Substitutions in a minibinder against a DUF3577 protein

The target, a DUF3577 domain-containing protein from Enterobacterales: MSENTTVLTKNDYFNLNIKGLGYLNNIRHVSTASGTFLSCVINALNGPGDNPVYVRFDITVVGKEATSLIGRCQKAVDEDKKVLLGFTLSNPSTDIFTLKRGDHAGEQRVSLKARLIKVDWIKIGQEKVYQAEQSDSMPPQNGITQKEYAENSF

The starting 68-residue minibinder: NEEEEEEDEDKHRLYRPMSRRELKELLRMLLEMIQDARANGGSPEMIRELEEYARYFFGDNYLDYLQQ

Folding the sequences together gives this model.
């Protein structure tokens, strides 16, 4: 049996993830020497109720599914519609940067950075436009995974 | 105008307070999702998670927030 080469799997990692909900903004296509990816801002909702705040995350979107879903929100975000999503972030980190413009140029600010690895659902305005299949999802292993991600906007 | 400049500066804030209006809007969006999931056979796990968010932000009596 195949017991010796599988002692450690991904389930054995202590992954630091952040699960929550927030508003999606500022979707940008980023080109690098090694390829392209999406970045965005998530203003994550943080309570408790007597002092709720938005927490800004500067996000790199990871994986084909999350990339397709976020990209399909581009029009809604560009139109300043409220786009709320359930998310899982990974690899949180901080970056200190200096403001270059405006009344506060020269001041330092902190960026919270993370990777968006899963989108649980998306609501745009009054419409839920996406909901991920949960643990009872059957893998589409019949030579066709999930349908080719739709290129149309939501 | 000055209001637009303040909003632009607020967009760079790491932590930004939510207004009462924004909180009511969030609660309505959460409740709409819960209602839709219940009416259309949505996942019980999703409904539970959305209700947990509502309780987290608004307390166990979050429905009272909309009534007055």

The binder laid a short strand and its flanking loops along target residues Pro52 to Arg56. Its two helices covered a hydrophobic patch formed by the target's Leu21, Leu45, Leu84 and Trp121, bordered by Lys19, Lys82, Lys123 and Lys128. All structures and binding effects were computed rather than measured.

The first mutant combined E22I, M46H and Y56M. Binder Glu22 had hydrogen-bonded to target Tyr54, Met46 had rested against target Trp121 and Gln131, and Tyr56 against target Gly47. Predicted affinity came out far behind the start, which remained the working design. The complex could not be modelled reliably, leaving the cause open.

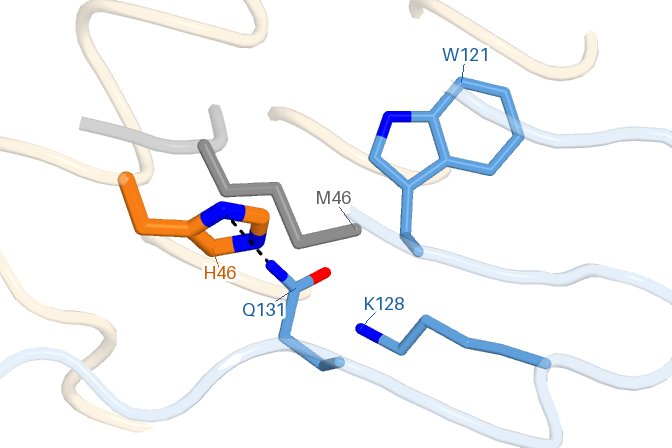
M46H near target Trp121, Lys128 and Gln131, with the old side chain gray, the new one orange and target residues blue. In every panel, a dashed line is a polar contact in that particular model; the text counts only contacts that most of the models share.

H12Y and E45L replaced residues that grazed target Leu99 and Gln134, respectively. Modelled association was on par with the working design, and neither was kept. Tyr12 lay against target Phe97 and Leu99, while Leu45 found no lasting partner.

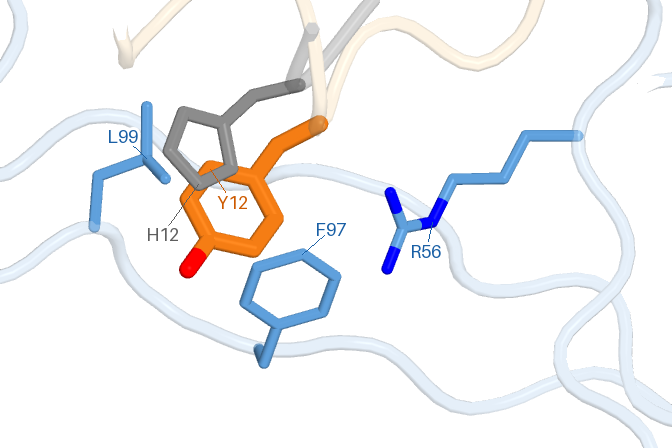
H12Y near target Arg56, Phe97 and Leu99.

Next came M18W, E25A and M29D. Met18 had touched target Leu45 and Pro52 through Tyr54, Glu25 target Lys82, and Met29 target Tyr23, Leu84 and Lys123. Binding was expected to decrease. Trp18 kept the old contacts, Ala25 made few, and Asp29 formed salt bridges with both lysines. Placing a charge beside target Leu84 may have cost more than those bridges returned.

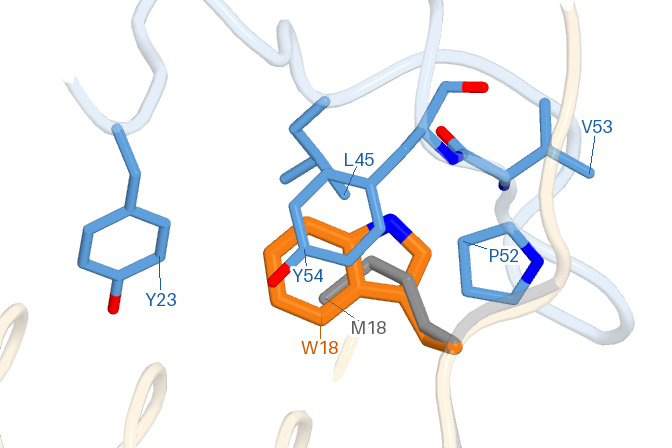
M18W near target Tyr23, Leu45 and Pro52 through Tyr54.

R16K and L26E altered an arginine whose backbone paired with target Tyr54 and a leucine seated on target Leu45 and Leu84. Predicted affinity fell sharply, and no dependable structure emerged. Burying a carboxylate among leucines is one plausible cause.

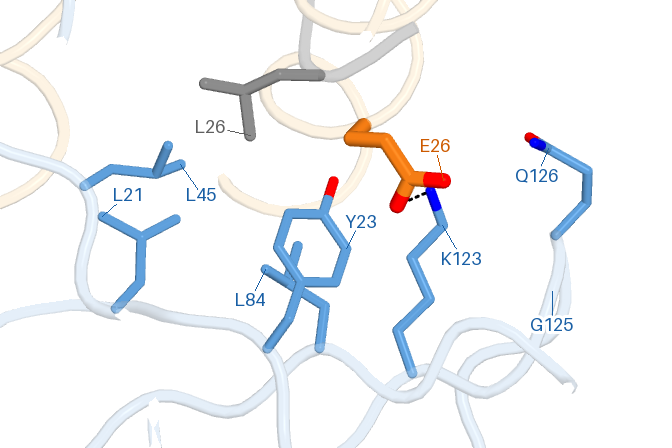
L26E near target Leu21, Tyr23, Leu45 and Leu84.

P17I, M18F and Y53T changed neighbors lying along target Pro52 through Tyr54, plus a tyrosine covering target Gly20 and Leu21. Computed affinity came out far behind the working design. The binder's placement was uncertain, and no single substitution could be blamed.

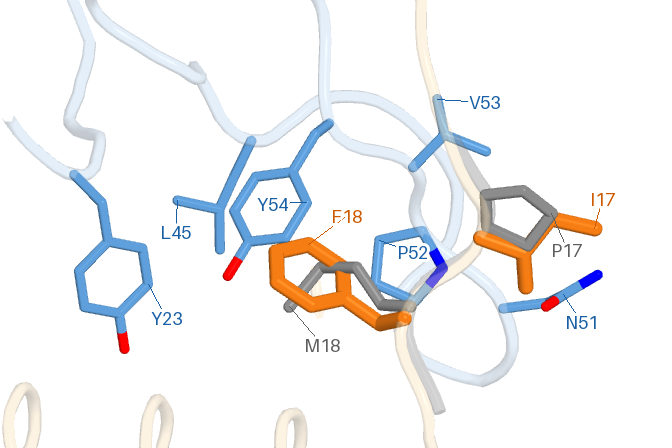
M18F and P17I near target Leu45 and Pro52 through Tyr54.

In the mutant with E9G and E32D, the old glutamates had made a hydrogen bond to target His104 and a salt bridge to target Lys123, respectively. Predicted association matched the working design, which stayed. Gly9 lost its contact, but Asp32 held the bridge, suggesting that a shorter acid sufficed.

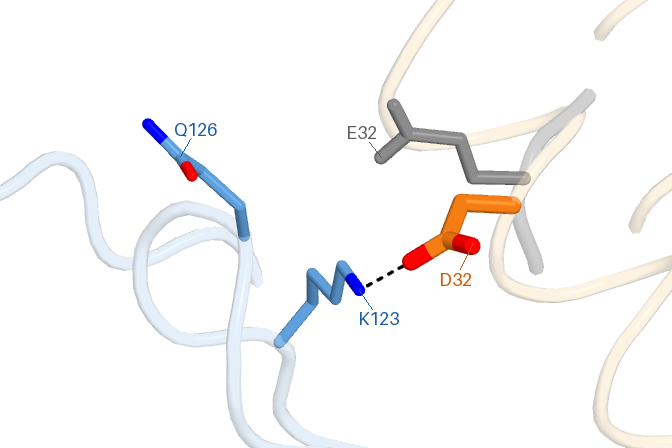
E32D near target Lys123 and Gln126.

D8E and M33A replaced an aspartate with no regular partner and a methionine touching target Trp121, Lys123 and Lys128. Binding was expected to increase, and this became the working design. Ala33 still met target Lys123, and Glu8 stayed free. Binder Tyr53 now reached target Trp121, although binder Asp36 lost its bridge to target Lys128. The smaller side chain may have let the helices settle better, but it was not tested alone.

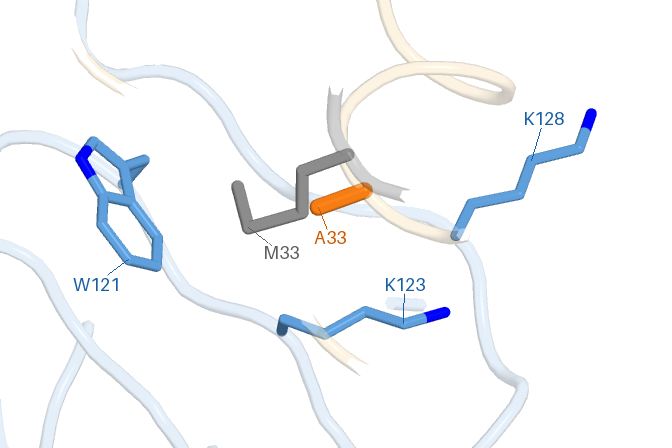
M33A near target Trp121, Lys123 and Lys128.

On that background, E9S and E32Y replaced glutamates bridging to target Arg109 and Lys123. Predicted affinity dropped steeply. Ser9 touched target His104, and Tyr32 lay against target Lys123 and Gln126. Since position 9 had earlier tolerated glycine, losing the charge at 32 seemed the likelier cause.

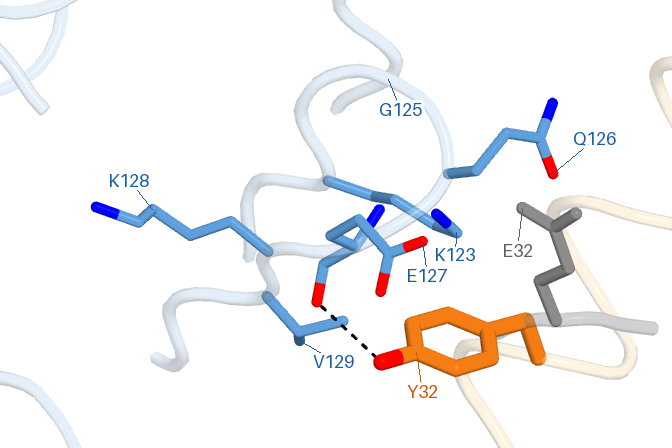
E32Y near target Lys123 and Gly125 through Val129.

E22R and F57W followed. Glu22 had leaned on target Tyr54, and Phe57 on target Leu21, Leu45 and Pro52. Computed affinity came out behind. Arg22 sat near target Lys82, probably repelling it, and Trp57 traded target Leu21 for Gly49, perhaps fitting the patch less well.

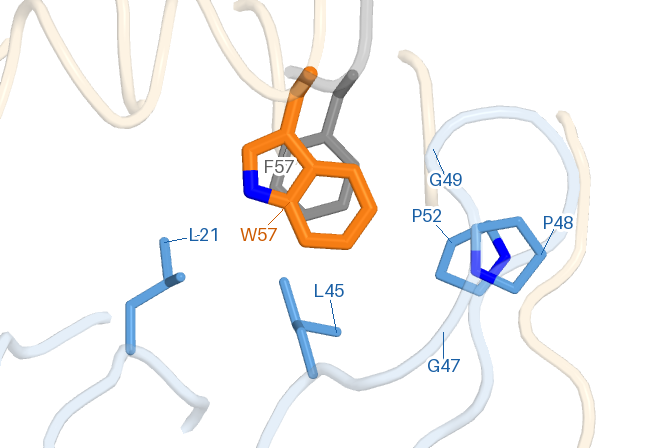
F57W near target Leu21, Leu45, Gly49 and Pro52.

R13P and E49N came next. Arg13 had brushed target Arg56, while Glu49 had bonded to target Lys19 and Trp121, close to the like-charged Asp120. Modelled association was on par, and the pair was not adopted. Asn49 kept the hydrogen bond to Trp121, and losing an attraction and a repulsion together may have evened out.

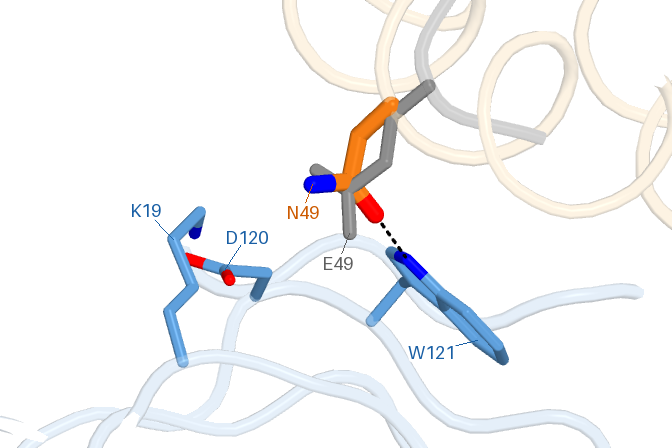
E49N near target Lys19, Asp120 and Trp121.

L30M and E32T changed a leucine touching target Leu84 and the glutamate paired with target Lys123. Binding was expected to decrease. Both new residues made only glancing contact, so looser packing and the missing salt bridge could each have contributed.

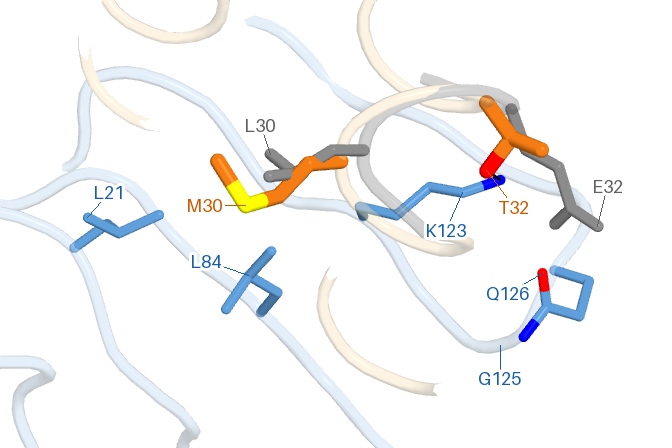
E32T and L30M near target Leu21, Leu84, Lys123 and Gln126.

R16L and D36T modified the strand residue opposite target Tyr54 and an aspartate that touched target Lys128 and hydrogen-bonded to the backbone of target Val129. Predicted affinity fell heavily. No trustworthy arrangement was found, so contacts could not explain the loss.

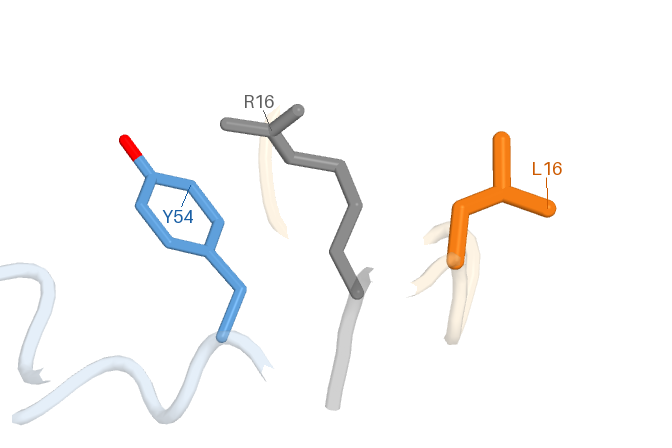
R16L near target Tyr54.

Another mutant joined E9Y, L14K and Y56Q. Glu9 had bridged to target Arg109, Leu14 had paired backbones with target Arg56 while touching Val110 and Leu112, and Tyr56 had hydrogen-bonded to target Gly47. Predicted affinity came out far behind. The binder shifted, and although Tyr9 gained contacts, Lys14 lost the backbone pairing and Gln56 its hydrogen bond. Lysine probably suited the leucine's nonpolar seat poorly.

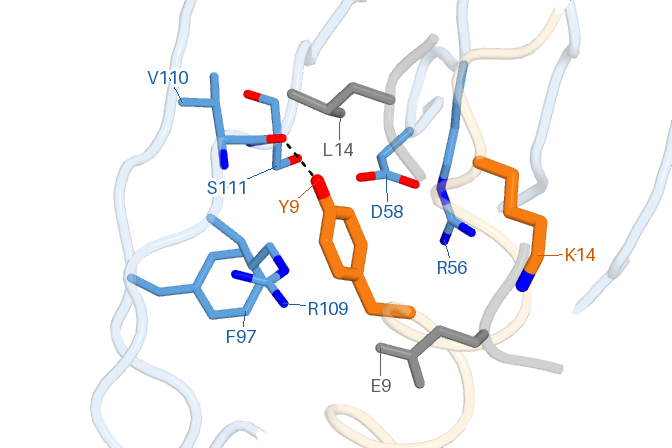
E9Y and L14K near target Arg56, Phe97, Arg109 and Val110, with the old binder laid onto the new pose.

H12Y, E32D and M46L were then combined. His12 had skimmed target Phe97, Glu32 had bridged to target Lys123, and Met46 had covered target Trp121 and Gln131. Modelled association was favored, making this the working design. Tyr12 engaged target Phe97 and Leu99, while Asp32 and Leu46 kept their predecessors' partners. Better hydrophobic fit may have helped. Only M46L had not already appeared in a level mutant, but the background had changed too, so the credit stayed shared.

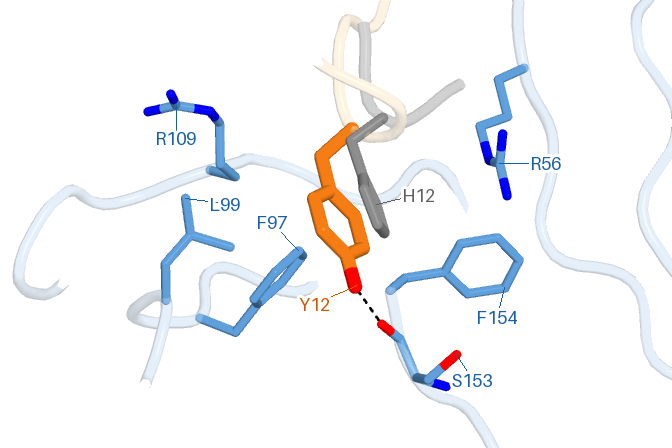
H12Y near target Arg56, Phe97, Leu99 and Arg109.

Y12L, E25W and D36S replaced that tyrosine, a glutamate against target Lys82, and an aspartate now bonded to target Lys123 and Val129. Binding was expected to decrease greatly. The binder moved, Leu12 met target Arg109 instead, and Trp25 stayed by Lys82. Ser36 lost both polar bonds, so the interface had probably loosened in two places.

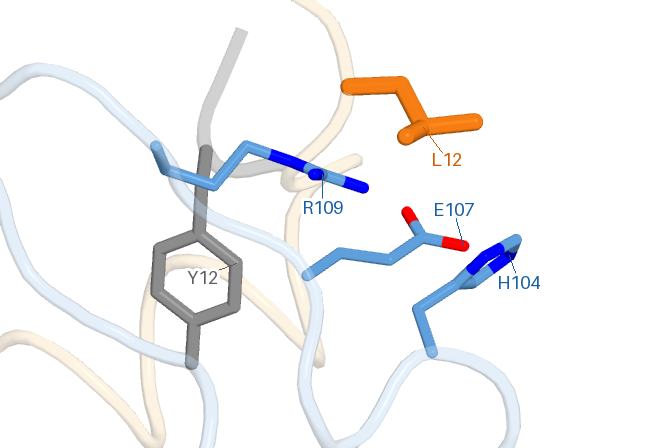
Y12L near target His104, Glu107 and Arg109, with the old binder laid onto the new pose.

S19T and F58P altered residues without persistent target contacts. Predicted affinity held steady, and neither was retained. Pro58 reached target Asp50, but small packing losses elsewhere may have offset that gain.

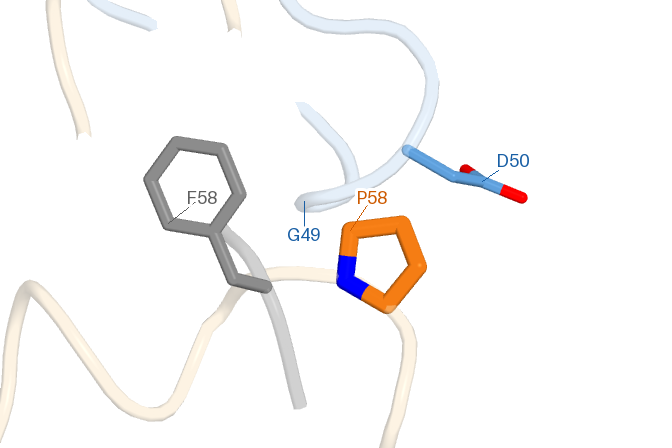
F58P near target Gly49 and Asp50.

Y12N and P17I changed the tyrosine on target Phe97 and Leu99 and the proline skirting target Pro52 through Tyr54. Computed affinity came out far behind, with no reliable binding geometry. Lost aromatic packing or lost backbone rigidity could have been responsible.

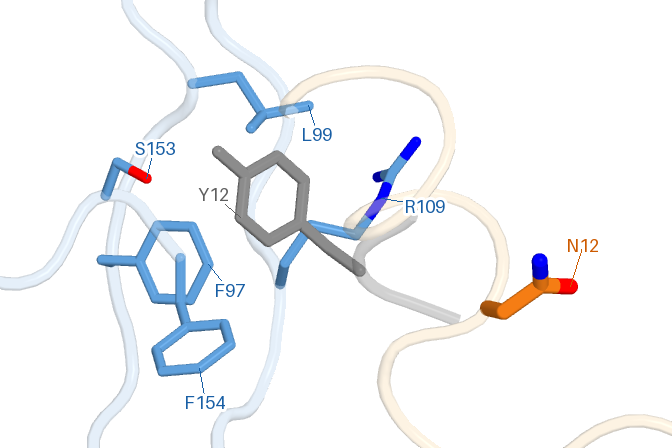
Y12N near target Phe97, Leu99 and Arg109, with the mutant laid onto the earlier design's pose.

P17Y and E25A replaced the same proline and the glutamate beside target Lys82. Modelled association was strongly disfavored, and the binder could not be placed with confidence. Every mutant lacking Pro17 had behaved this way, hinting that its ring shaped the strand, though it was never changed alone.

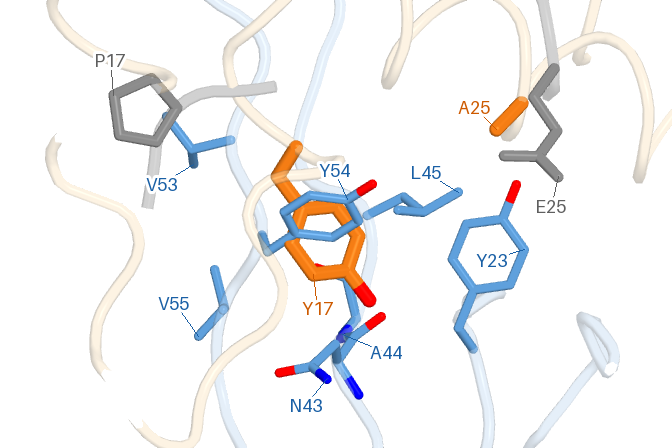
P17Y and E25A near target Tyr23, Leu45, Val53 and Tyr54, with the mutant laid onto the earlier design's pose.

L23M, L26T and D36E changed a leucine on target Pro52, another on target Leu45 and Leu84, and the aspartate bonded to target Lys123 and Val129. Binding was expected to stay level, and the working design stood. Met23 kept its contact, Thr26 hydrogen-bonded to target Tyr23, and Glu36 held Lys123 as binder Asp32 let go. The new hydrogen bond may have compensated for lost packing.

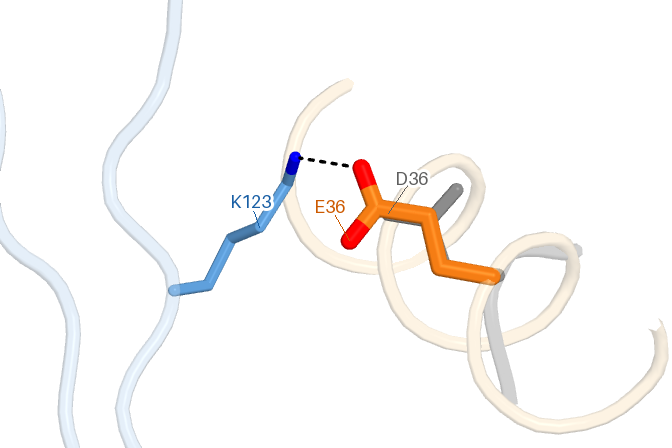
D36E near target Lys123, with the old binder laid onto the new pose.

The best design overall carried D8E, H12Y, E32D, M33A and M46L, and was predicted to bind far better than the start: NEEEEEEEEDKYRLYRPMSRRELKELLRMLLDAIQDARANGGSPELIRELEEYARYFFGDNYLDYLQQ

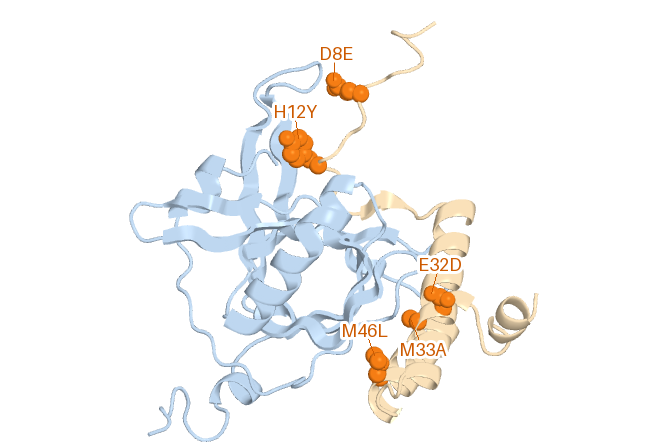
The final complex, with the target pale blue, the binder pale orange and the substituted side chains as orange spheres.

The predictions favored a binder that paired its backbone with the target's Pro52 to Arg56 stretch through Leu14, Arg16 and Met18, with Pro17 preserved. They favored nonpolar or aromatic side chains over the hydrophobic patch, supplied by binder Leu26, Met29, Leu46, Leu50, Tyr53 and Phe57, although threonine was tolerated at 26. The improved designs also carried a small residue at 33 and, later, a tyrosine at 12 against target Phe97 and Leu99. Acids at binder positions 32 and 36, either aspartate or glutamate, suited target Lys123.

Because substitutions came in groups, the warnings are inferences. The predictions disfavored charges at binder positions 14, 26 and 29, a positive residue near target Lys82, neutral replacements at 32 or 36, bulkier aromatics at 18 or 57, and changes to Arg16 or Pro17.